# Minibinder variants against a Bacillaceae FixH family protein

The target was a FixH family protein from Bacillaceae, or possibly one domain of it.

Target sequence: MRGLLTTILAFILLVGCSQEDGGNEVSLEMIDVTIDVEDEQQVGELFDLQTWVAQGDDKVEDAHEVLFELWKNGDRDNGEFHEAVHEKDGLYSAPVKVSEDGIYLLQAHVTARDMHVMPTQEIIVGAVSEEEREAFYEDRE

Starting binder sequence: DDDYYYAYIELYEKIDDDNYIQYEIPIRVSDDGNYLEVYIYEYEYDYKRNKYYEKMSAELRIKLQQ

In silico complex, binder last:
Amino acid sequence: MRGLLTTILAFILLVGCSQEDGGNEVSLEMIDVTIDVEDEQQVGELFDLQTWVAQGDDKVEDAHEVLFELWKNGDRDNGEFHEAVHEKDGLYSAPVKVSEDGIYLLQAHVTARDMHVMPTQEIIVGAVSEEEREAFYEDRE
Amino acid sequence: DDDYYYAYIELYEKIDDDNYIQYEIPIRVSDDGNYLEVYIYEYEYDYKRNKYYEKMSAELRIKLQQ
């Protein structure tokens, strides 16, 4: 739960938005970007990269860009980008298939409502040894 | 290397006895002076390794009134 963050951000946004134009109230909430992908996946099987995008109760169906960055731990330079499409109700998805066992990082790059929000999640694909898991925790950011 | 902040907010949110989320929120004025640039970094603390790792980052631009 991000109660403190939401409260502090509301104050920051109010400082910047000190007057109203046209009588319409501008939303001051940070967009919520939530990756919805199972954290264990199988080599060679198709699965969906997914993220939900919302602003308060508003489902954001018109994001300017939703781009998934997927890379094997330690090898971001060879990572893949997958452009997502809006399915419905603020859900954005892109299908992928991964050919190598490993620990991967998935970052969603979401631009909407003049905000850029980038959550990151780890995904374990296939067989991963205990030694490889320990190496990941030593190197992760 | 970006040493000059307009403001810098640091928050901690407890998850349970051993786990918490740290937020770091540097705020700068844009080069043209027209926006606050608010950066948000969300870290989870790994108690066993005494390390933080990033869970989310965000950039917001808020137009300043003059």

All structures and changes in binding described here were computed, not observed in experiments.

## 1. K55R/A58V

On the binder's fourth strand, K55 formed a backbone hydrogen bond with target T120, and A58 lay against target M30 and V117. The pair was expected to hurt greatly relative to the starting design, which stayed the reference, meaning the best design so far. The model could not place the variant reliably. Branched valine may have crowded the strand pairing, but neither change was tested alone.

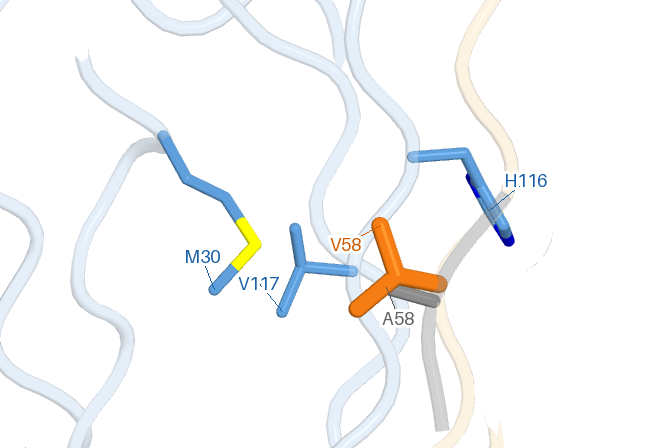
A58V with target M30, H116 and V117, showing the old side chain in gray, the new one in orange and target residues in blue. The close-ups each come from a single predicted structure, whose polar contacts are dashed; the discussion ignores those that don't recur across predictions.

## 2. E59W

Binder E59, on the same strand, paired with target H116 through the backbone. With tryptophan there, the design was far less likely to bind by the model, and the change was set aside. No dependable complex emerged, leaving no contacts to explain why.

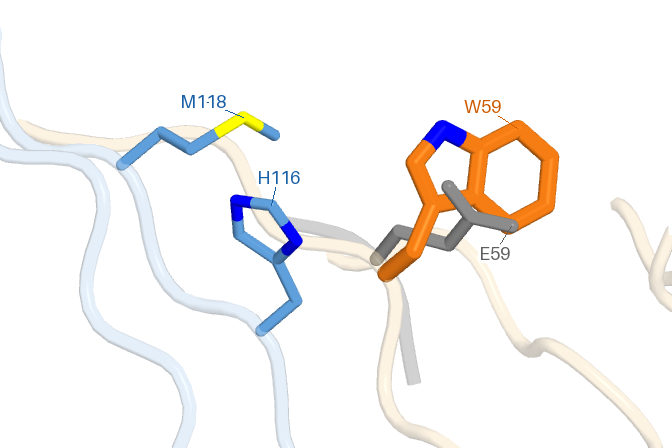
E59W beside target H116 and M118.

## 3. Y23W

Y23, on the binder's second strand, rested on L5 in the target's N-terminal helix. Swapping it was expected to make little difference, so the reference kept tyrosine. Tryptophan reached target R2 as well as L5, and binder L11 also met L5, but binder E54 lost its backbone bond to target E141. These shifts may have cancelled out.

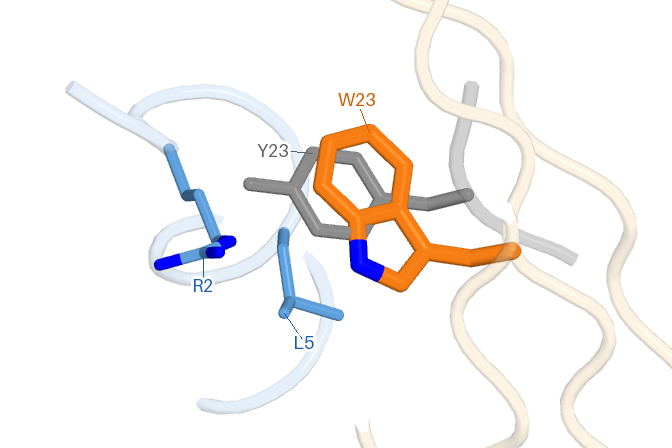
Y23W with target R2 and L5.

## 4. Y52L

Binder Y52, on the fourth strand, only grazed target E141. Leucine made binding more likely by the model, and this variant became the reference. The contacts did not explain the gain: L52 was just as peripheral, and binder I9 lost touch with target I8.

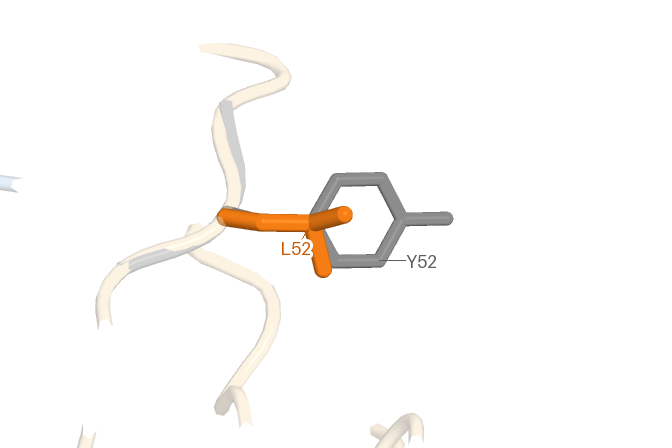
Y52L, with no target residue close enough to draw.

## 5. Y39F/E42M

On the binder's third strand, Y39 had no lasting target contact, while E42 formed a salt bridge with target R2. Together the changes were expected to hurt, and both were dropped. Neither new residue held on to the target. Losing the charge pair was a plausible cause, though removing the tyrosine hydroxyl could have contributed.

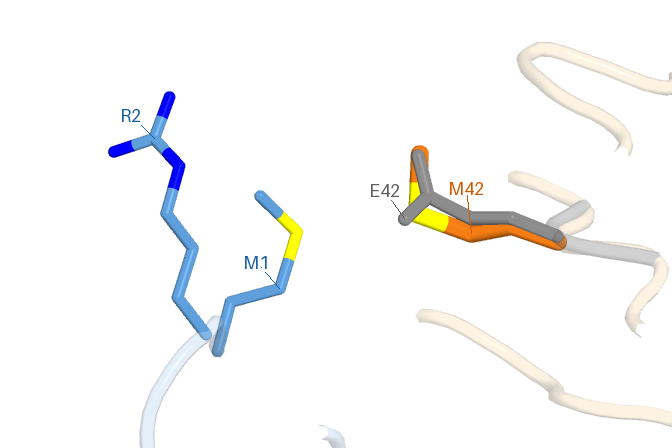
E42M near target M1 and R2.

## 6. D46V

Binder D46, also on the third strand, made a salt bridge with R140 in the target's C-terminal tail. The model rated the valine variant far less likely to bind, so aspartate stayed. The complex could not be modelled with confidence. Valine cannot pair with arginine's charge, which suggested that the bridge helped anchor the tail.

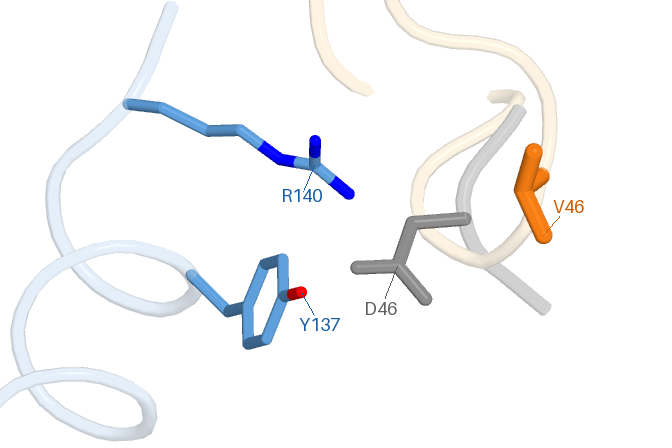
D46V laid onto the earlier design's pose, with target Y137 and R140.

## 7. L11K/L52M

L11, on the binder's first strand, nestled against target L4 and I8, while binder L52 brushed target E141. This combination was expected to hurt badly and was discarded.

K11 retained only target L4, and M52 made no persistent contact. Binder I25 and V38 picked up target I8 and I12, respectively, but other contacts disappeared, including a salt bridge from binder R49 to target E138. A charge probably suited the oily helix face poorly, although its effect could not be separated from that of L52M.

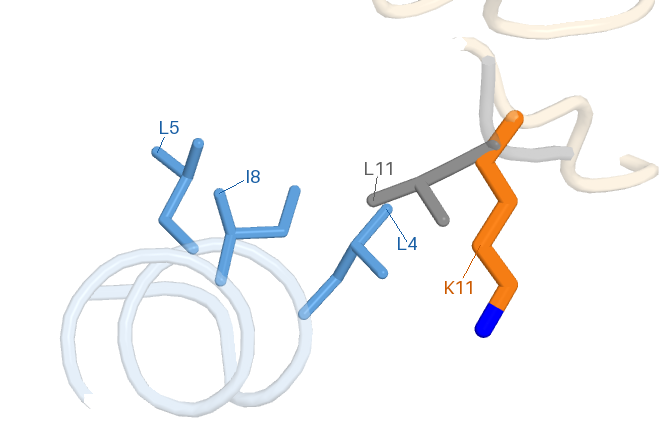
L11K with target L4, L5 and I8.

## 8. R49Y

From a binder loop, R49 formed salt bridges with target E134 and E138 and leaned on Y137 and E138, all in the target's C-terminal helix. Tyrosine was expected to help, and it joined Y52L in the new reference.

Y49 hydrogen-bonded to target E134 and lay against all three residues. Binder I9 regained target I8, while binder K51 lost a hydrogen bond to the target E138 backbone. A broad ring with a polar tip apparently more than compensated for the salt bridges.

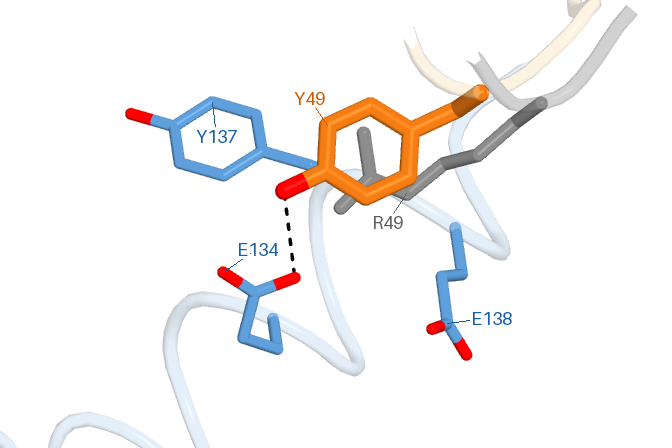
R49Y with target E134, Y137 and E138.

## 9. Y49I/R61K

Binder Y49 spanned target E134, Y137 and E138, whereas R61, on the binder's fourth strand, skimmed target D114. By the model, binding became much less likely, and the reference stood.

K61 remained marginal, and I49 touched only target Y137. Binder V38 gained target I12, but binder I40 lost target L9, and the bridge from binder D46 to target R140 broke. Isoleucine's short reach and lack of a hydrogen-bonding group offered a likely explanation, though R61K may have shared the blame.

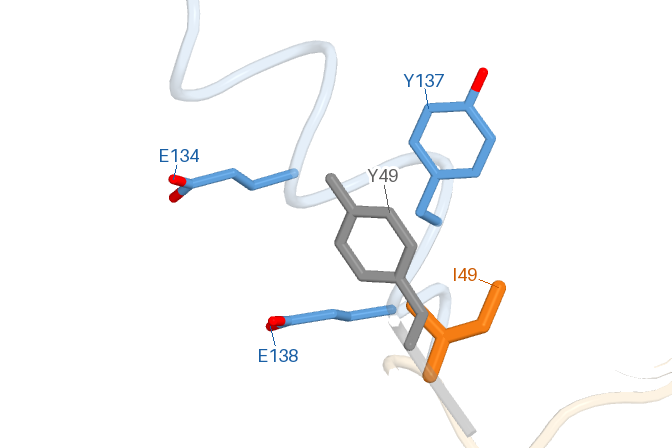
Y49I with target E134, Y137 and E138.

## 10. Y49K

Binder Y49, with its hydrogen bond to target E134 and contacts along that helix, was next replaced alone. Lysine was expected to hurt severely and was not kept.

K49 met only target Y137, while binder D46 and Y53 lost target R140 and E141, respectively. Positive charge alone seemed insufficient here. Arginine and tyrosine both have flat, hydrogen-bonding ends, which may have let them engage the glutamates that lysine and isoleucine missed.

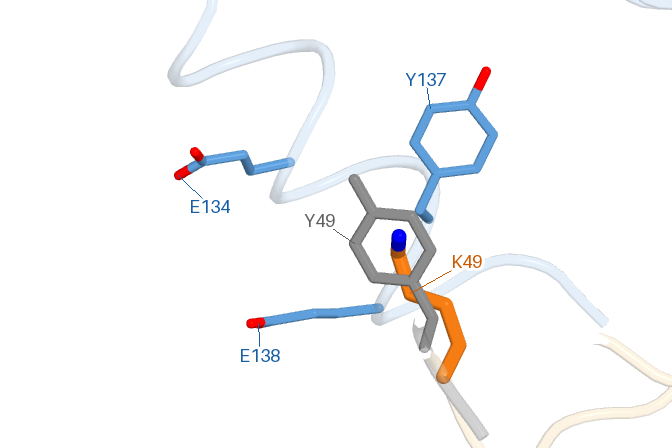
Y49K with target E134, Y137 and E138.

## 11. I25Y

I25, on the binder's second strand, made glancing contact with target L5. Tyrosine left the design less likely to bind by the model, so isoleucine remained.

Y25 pressed against target L5 and I12, and binder I40 reached target M30. However, binder I9, L11 and I40 lost target I8, L4 and L5, respectively. The larger ring seemed to gain its contacts at its neighbors' expense.

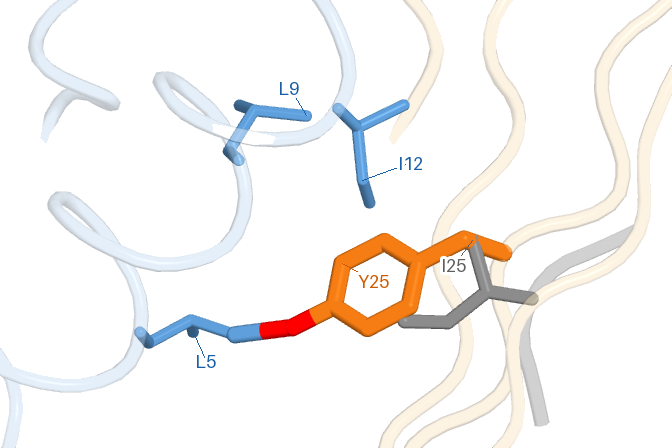
I25Y with target L5, L9 and I12.

## 12. A58H

In the reference, binder A58 sat against target V117. Histidine was expected to do major harm and was rejected. The model found no convincing arrangement for the complex. Both variants that enlarged this residue fared poorly, suggesting limited room beside the target strand.

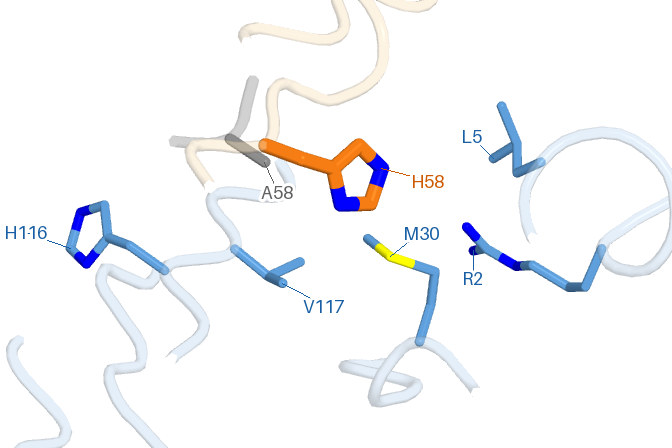
A58H with target R2, L5, M30, H116 and V117.

## 13. A7L/Y47S

Neither A7, on the binder's first strand, nor Y47, in a binder loop, touched the target consistently. Changing both made binding far less likely by the model, and neither change was retained. The variant's placement was uncertain, and the contacts offered no explanation. A disturbance of the binder's own fold was one possibility.

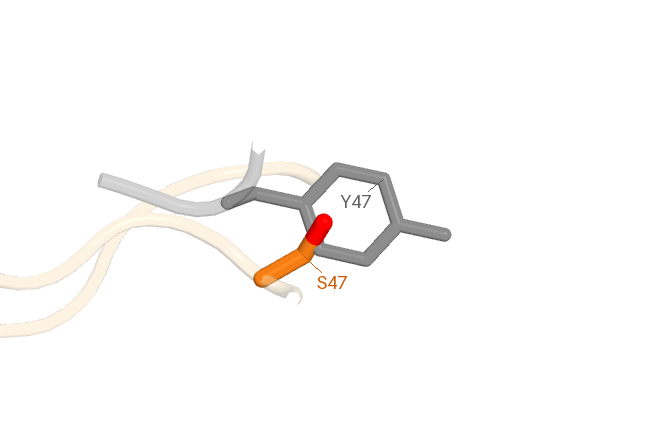
Y47S laid onto the earlier design's pose, with no target residue close enough to draw.

## 14. M56R/L60M

On the binder's fourth strand, M56 contacted target M30, V117 and P119, and L60 contacted target M30 and M115. The changes were expected to hurt, leaving the reference as it was.

R56 kept target V117 and P119, and M60 touched target L9 and M115. Both lost target M30, although binder A58 picked it up, and binder I40 lost target L5. Arginine's charge may have been unwelcome in this nonpolar patch, but its effect was not isolated.

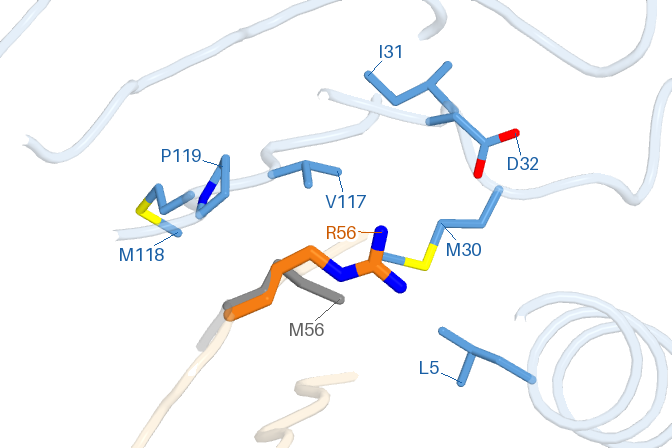
M56R with target L5, M30, I31, D32, V117, M118 and P119.

## 15. Y4D

Y4, in a loop near the binder's N-terminus, had no regular target partner. Aspartate was expected neither to help nor to hurt and was not adopted. D4 also stayed clear of the target, which probably explained the tolerance. Binder I9, I27 and Y49 lost packing against target I8, I12 and E134, respectively, at no evident cost.

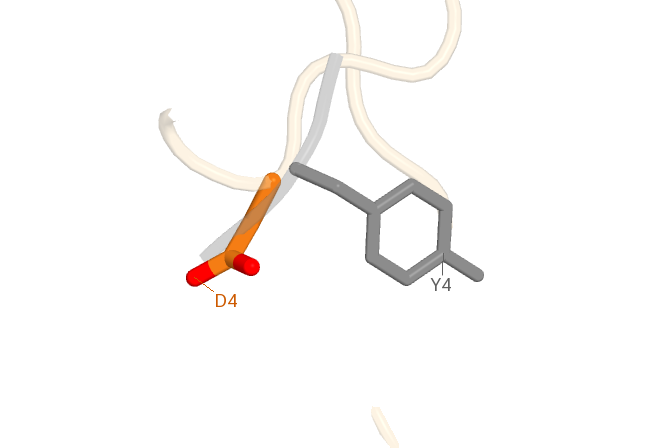
Y4D, with no target residue near enough to show.

## 16. E59W/L64I

Binder E59 shared a backbone hydrogen bond with target H116, and L64, in the binder's C-terminal loop, lightly touched target V15. The pair was expected to help and was carried into the reference.

W59 preserved the backbone bond and added side-chain contact with target H116, while I64 just reached target G16. Contact with target M30 passed from binder L60 to I40. The ring against histidine may have contributed, but E59W alone had fared very poorly in variant 2. The difference could have come from L64I, the intervening Y52L and R49Y, or their combination.

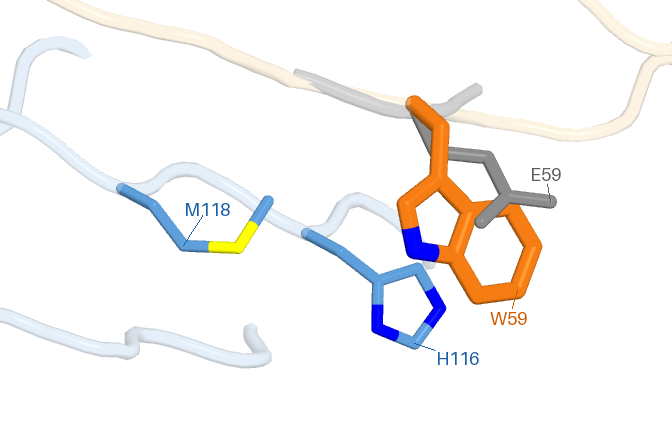
E59W with target H116 and M118.

## The best design and what the target favored

The best design carried R49Y/Y52L/E59W/L64I. By the model, it was far more likely to bind than the start, and its interface was predicted with confidence.

Final binder sequence: DDDYYYAYIELYEKIDDDNYIQYEIPIRVSDDGNYLEVYIYEYEYDYKYNKLYEKMSAWLRIKIQQ

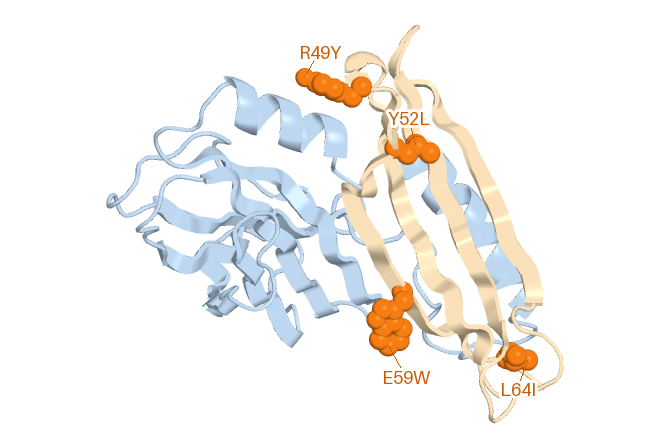
The final complex, with the target in pale blue, the binder in pale orange and side chains that differ from the start as orange spheres.

The predictions favored a binder strand paired through the backbone at positions 55, 57 and 59 with target T120, M118 and H116. Along it, they favored nonpolar M56 and L60 and a small A58 facing the patch around target M115, V117 and P119. Hydrophobic binder residues at 9, 11, 23, 27, 40 and 62 covered the target's N-terminal helix.

Among polar contacts, the predictions favored acidic binder residues at 42 and 46, opposite target R2 and R140, and tyrosine at 49 against target E134, Y137 and E138. Leucine was preferred to tyrosine at binder position 52 for unclear reasons, and W59 was favored only alongside the other retained changes.

The predictions argued against extra bulk at binder positions 25 and 58, lysine at 49 and loss of the acid at 46. With less certainty, because the changes came in pairs, they also disfavored positive charges at 11 and 56, isoleucine at 49 and loss of the acid at 42.